The starting design was a 74-residue helical minibinder, modelled with its first and third helices lying against the tellurite resistance protein TerB from Robiginitalea.

Target sequence: MEFNLLEKLAVLKAIDEVIQMDQEIKLGEVKFMDRLSEAMDFDPALVLEARRAEPAEAIAVLKAMPEPQKQTLARLMNEAANADGEVDEREIQFIYRVFNAAGIDLKI

Starting binder: SERERREMREAMEIFKRFLIRRKGMSEREAEEIIEAIRREVEARGFRGADEFIRLFYNLLLEAYAAWKRAKAAQ

The binder's first helix ran along the target from Leu27 to Glu38. Its third helix stretched from the target's Gln23–Lys26 loop to a patch around Pro44. All structures and outcomes here were computed: a predicted interface decided each comparison, and nothing was measured at the bench. Each variant made one change to the best design so far, called the template.

## Asn58→Gln

Asn58, on the binder's third helix, hydrogen-bonded to the target's Arg51. The predicted call on lengthening it to glutamine was reduced binding.

Gln58 found no lasting partner, and the binder's Asp50 lost its backbone hydrogen bond to the target's Ile25. The extra methylene probably put the amide out of position.

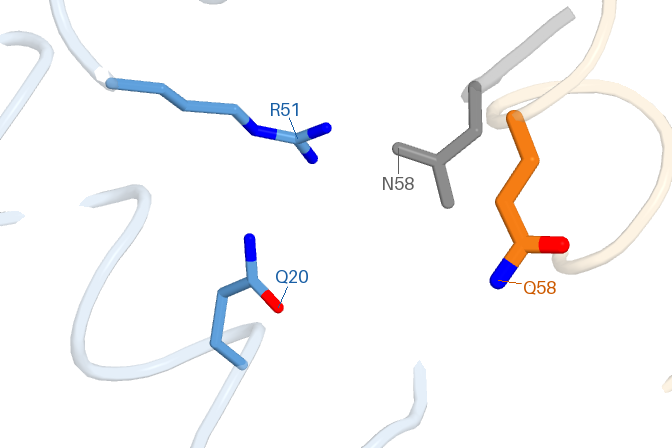
Asn58→Gln near the target's Gln20 and Arg51, with the old side chain in gray, the new one in orange and target residues in blue. Each close-up shows one of several predicted models, with close polar atoms joined by dashes; a bond that most other predictions lack is treated as absent in the text.

## Phe15→Leu

Phe15, on the binder's first helix, rested against the target's Val30. In the leucine variant, the binder's predicted hold was stronger, and this became the template.

Leu15 still met Val30, although the binder's Arg17 lost a salt bridge and its Arg54 a hydrogen bond. The contacts don't explain the gain, but a smaller hydrophobic side chain may have fitted more comfortably.

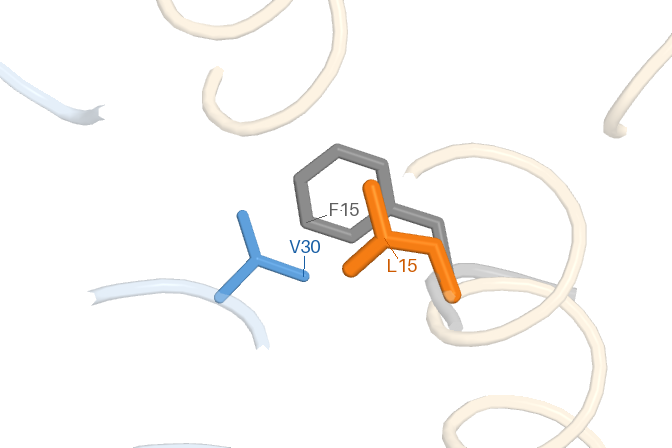
Phe15→Leu beside the target's Val30.

## Gly48→Ser

Gly48 sat in a binder loop, with no consistent contact with the target. The takeaway for serine was that predicted binding held steady, so the template kept glycine.

Ser48 only grazed the target's Glu24. Contacts shifted elsewhere, including a new hydrogen bond from the binder's Arg54 to the target's Gln20, without apparent net benefit.

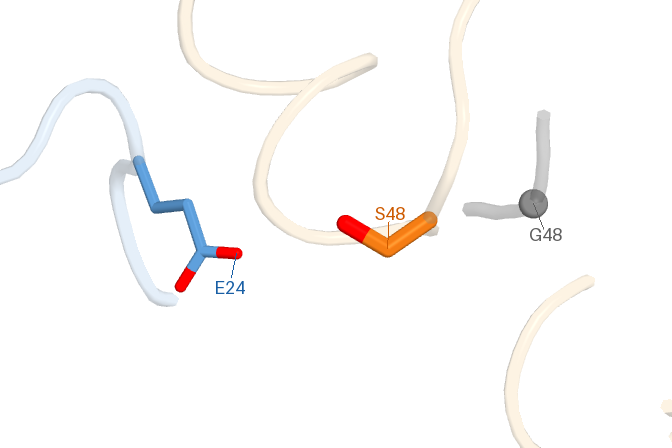
Gly48→Ser beside the target's Glu24.

## Phe18→Met

In the template, Phe18 on the binder's first helix lay against the target's Ser37, Asp43 and Pro44. Binding after the change to methionine was predicted to improve, and Met18 joined Leu15 in the template.

Met18 kept the contact with Pro44 and met the target's Asp34 in place of Ser37 and Asp43. A flexible, mostly nonpolar chain may follow this uneven surface better than a rigid ring.

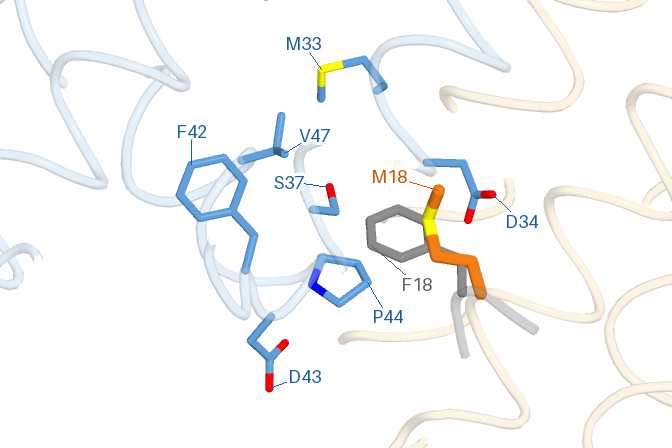
Phe18→Met among target residues including Asp34, Ser37, Asp43 and Pro44.

## Lys23→Leu

Lys23, in the loop after the binder's first helix, had no regular partner on the target. For leucine, the computed call was reduced binding.

Leu23 reached the target's Ala45, but the binder's Arg21 lost contacts with the target's Asp34 backbone and Glu38, and its Leu61 left the target's Pro44. The new hydrophobic contact seemingly came at the expense of more useful ones.

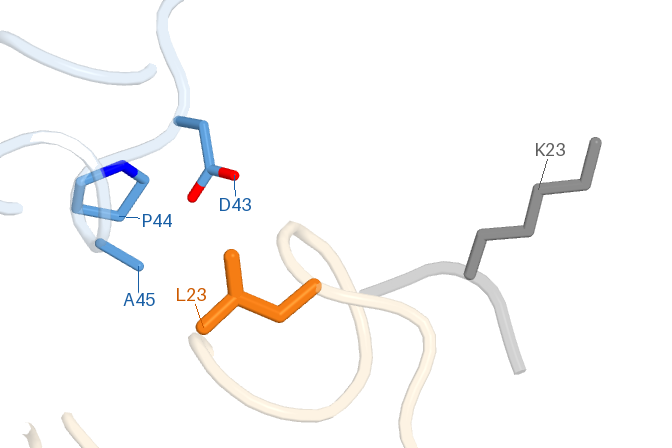
Lys23→Leu near the target's Asp43, Pro44 and Ala45, with the old binder overlaid on the new pose.

## Arg22→Gly

Arg22, in the same binder loop, leaned on the target's Pro44. In the glycine variant, the modelled hold was far weaker.

Gly22 no longer engaged the target, and the binder's Asn58 lost a hydrogen bond to the target's Gln20. Removing the side chain probably cost the packing supplied by arginine's long stem.

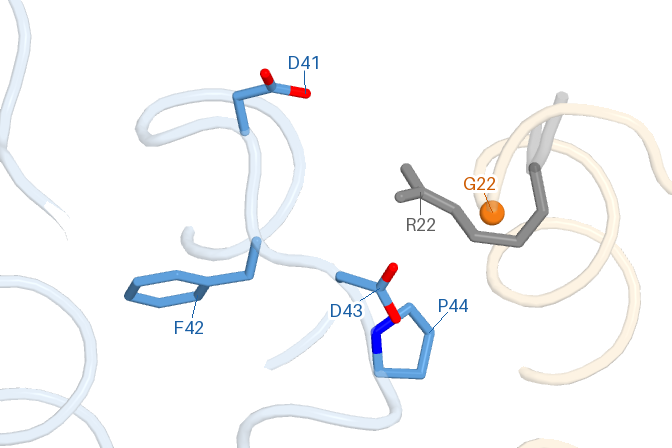
Arg22→Gly beside the target's Asp41 through Pro44.

## Arg21→Asn

Arg21, at the end of the binder's first helix, formed a salt bridge with the target's Asp34, hydrogen-bonded to its backbone and touched nearby Glu38. The takeaway for asparagine was that predicted binding deteriorated.

Asn21 kept none of this. Short and neutral, it likely lacked both the reach and the charge for this acidic patch.

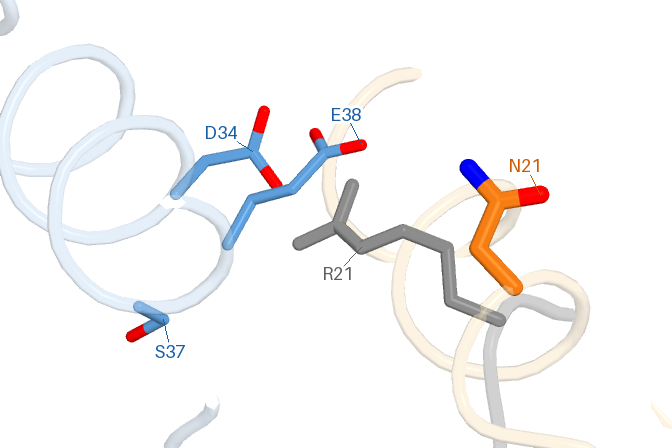
Arg21→Asn near the target's Asp34, Ser37 and Glu38.

## Asp50→Trp

Asp50, on the binder's third helix, made a salt bridge with the target's Lys26 and a backbone-to-backbone hydrogen bond with its Ile25, while pressing against its like-charged Glu24. Binding after the change to tryptophan was predicted to fall.

Trp50 touched only Glu24, and the binder's Ile53, Arg54 and Asn58 also gave up contacts. Any relief from charge repulsion was apparently outweighed by losing the salt bridge and unsettling the backbone pairing.

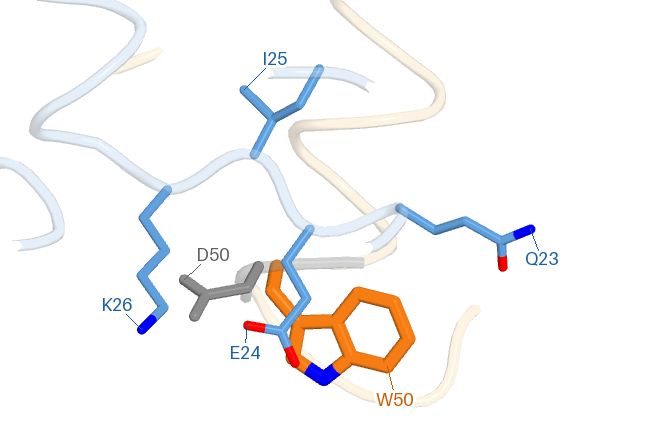
Asp50→Trp beside the target's Gln23 through Lys26.

## Gly48→Ser with Met18 in place

The binder's Gly48, still without a steady partner, was changed to serine on the newer template. The predicted call was no real effect on binding, and glycine stayed.

Ser48 again just brushed the target's Glu24, suggesting that it sat too near the edge to contribute.

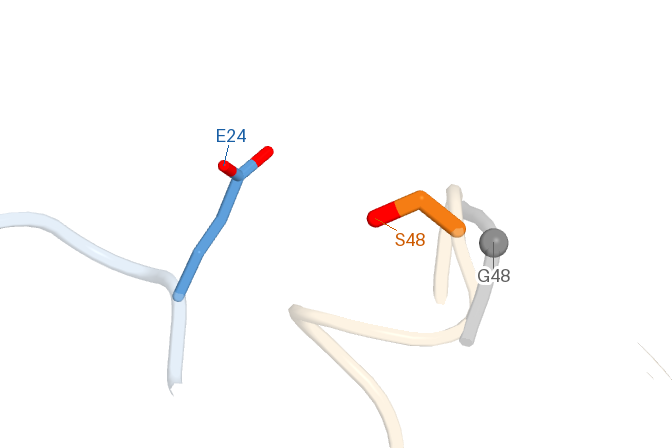
Gly48→Ser with the target's Glu24.

## Arg54→Tyr

Arg54, on the binder's third helix, lay along the target's Gln23, Glu24 and Ile25. In the tyrosine variant, the computed hold was weaker.

Tyr54 kept those neighbours, added the target's Ile19 and hydrogen-bonded to its Gln20. Polar contacts appeared elsewhere too, but the binder's Glu7, Arg21 and Arg22 lost existing ones. The ring may have shifted the binder's seating, so that a busier local interface did not help overall.

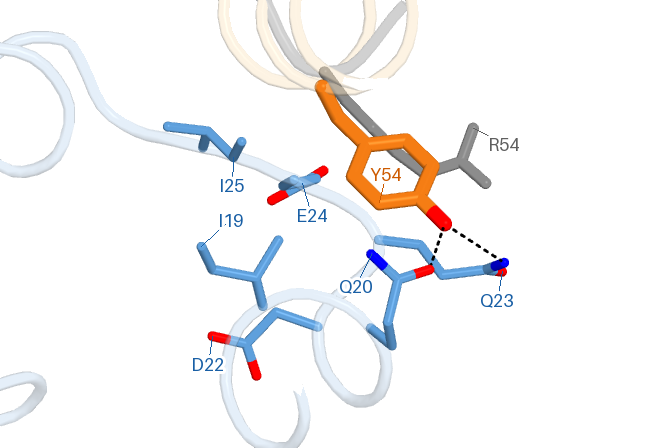
Arg54→Tyr among target residues including Ile19, Gln20 and Gln23 through Ile25.

## Arg22→Val

The binder's Arg22, resting on the target's Pro44, was next changed to valine. The takeaway was that predicted binding deteriorated sharply.

Val22 merely skimmed the target's Asp43, while the binder's Arg21 lost contacts and its Asp50 lost the salt bridge to the target's Lys26. As with glycine, insufficient reach was a likely cause.

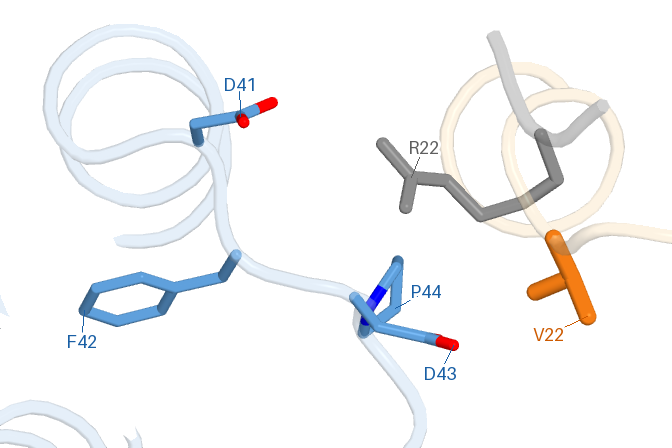
Arg22→Val beside the target's Asp41 through Pro44.

## Asn58→Gln with Leu15 and Met18 in place

In this template, the binder's Asn58 hydrogen-bonded to both Gln20 and Arg51 of the target. Binding after the change to glutamine was predicted to be greatly reduced.

Gln58 kept only the bond to Arg51, and the binder's Asp50 lost its backbone hydrogen bond and salt bridge. The longer side chain may have nudged the helix off the target's loop.

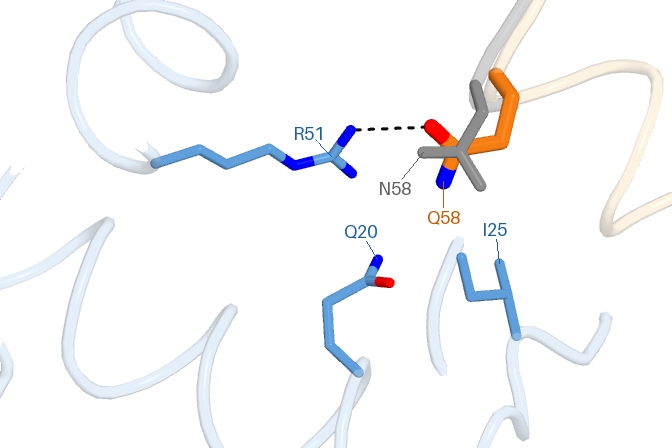
Asn58→Gln near the target's Gln20, Ile25 and Arg51.

## Tyr57→Ser

Tyr57, on the binder's third helix, sat against the target's Ile25. For serine, the predicted call was much weaker binding.

The variant could not be placed reliably on the target, so its contacts could not be read. Losing the large ring plausibly left a gap in the middle of the interface.

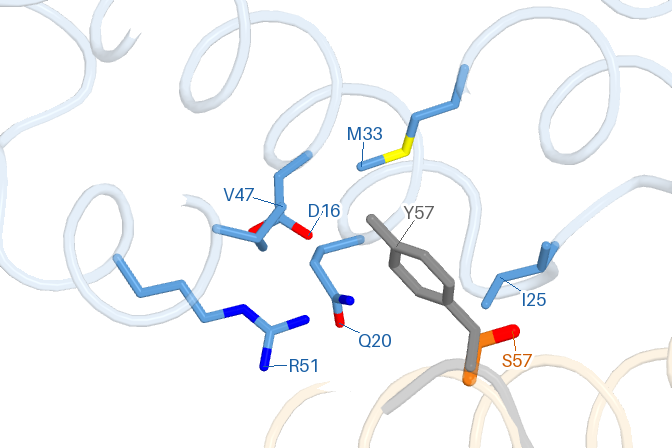
Tyr57→Ser among target residues including Ile25, Met33 and Val47.

## Asn58→His

The binder's Asn58, linking the target's Gln20 and Arg51, was also changed to histidine. In this variant, the expected hold was far weaker.

His58 made neither hydrogen bond and scarcely reached Arg51, and the binder's Asp50 again lost its backbone bond and salt bridge. Together with glutamine, this suggested that the site needed asparagine's particular geometry as well as its polarity.

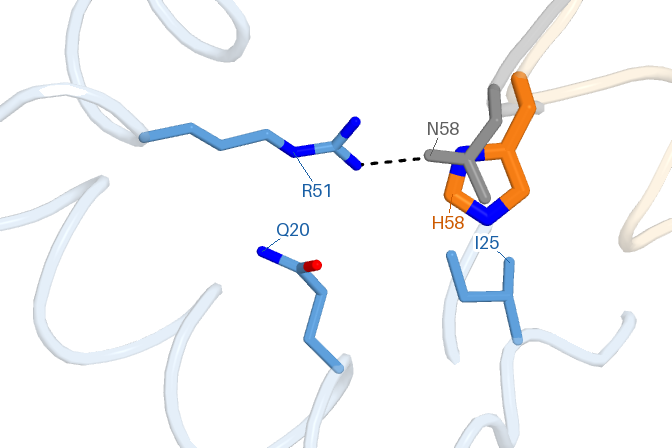
Asn58→His near the target's Gln20, Ile25 and Arg51.

## Leu15→Trp

The binder's Leu15 nestled against the target's Val30. The takeaway for tryptophan was that modelled binding declined.

Trp15 touched Val30 too, so the contacts gave no explanation. With leucine ahead of both phenylalanine and tryptophan, aromatic bulk seemed unhelpful here.

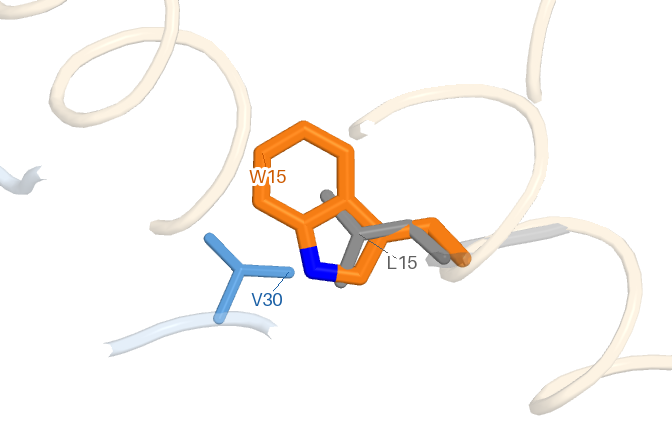
Leu15→Trp beside the target's Val30.

## Glu51→Asp

Glu51, on the binder's third helix, made only glancing contact with the target's Gln23 and Glu24. Binding after the change to aspartate was predicted to be about the same, and glutamate stayed.

Asp51 still brushed Gln23. Shortening a peripheral side chain while keeping its charge probably disturbed little that mattered.

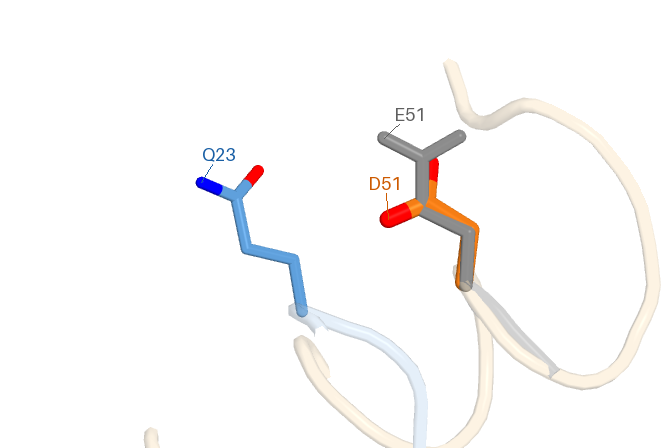
Glu51→Asp beside the target's Gln23.

## What TerB wants from a binder

The best design carried Phe15→Leu and Phe18→Met. Its interface was confidently modelled, and its predicted binding was far better than that of the starting design.

Final binder: SERERREMREAMEILKRMLIRRKGMSEREAEEIIEAIRREVEARGFRGADEFIRLFYNLLLEAYAAWKRAKAAQ

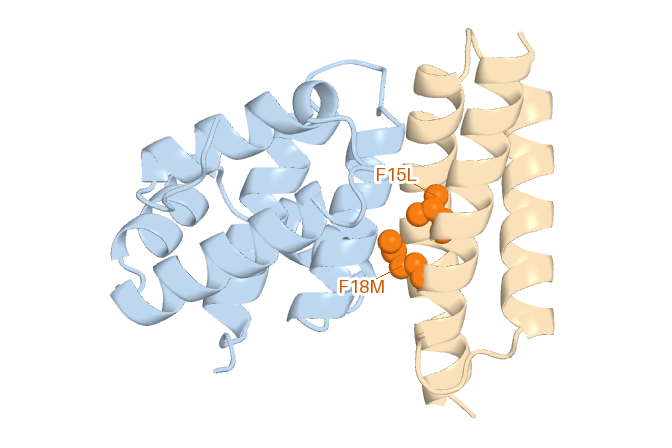
The final complex, with the target in pale blue, the binder in pale orange and the side chains that differ from the start as orange spheres.

On the binder's first helix, the predictions favored medium-sized, nonaromatic hydrophobic side chains: leucine at 15 against the target's Val30, and methionine at 18 against its Asp34 and Pro44. They also favored long arginines at binder positions 21 and 22, the former pairing with Asp34 and the latter reaching Pro44.

On the third helix, they favored aspartate at 50 for the target's Lys26, arginine at 54 along its Gln23–Ile25 stretch, tyrosine at 57 on its Ile25, and asparagine at 58 between its Gln20 and Arg51. Binder positions 48 and 51 tolerated the small changes tried.

Above all, the predictions argued against shortening the binder's Arg22 or Tyr57, or replacing its Asn58. They also disfavored aromatic rings at 15, 18, 50 and 54, a short neutral residue at 21 and leucine at 23, even where a change brought new contacts.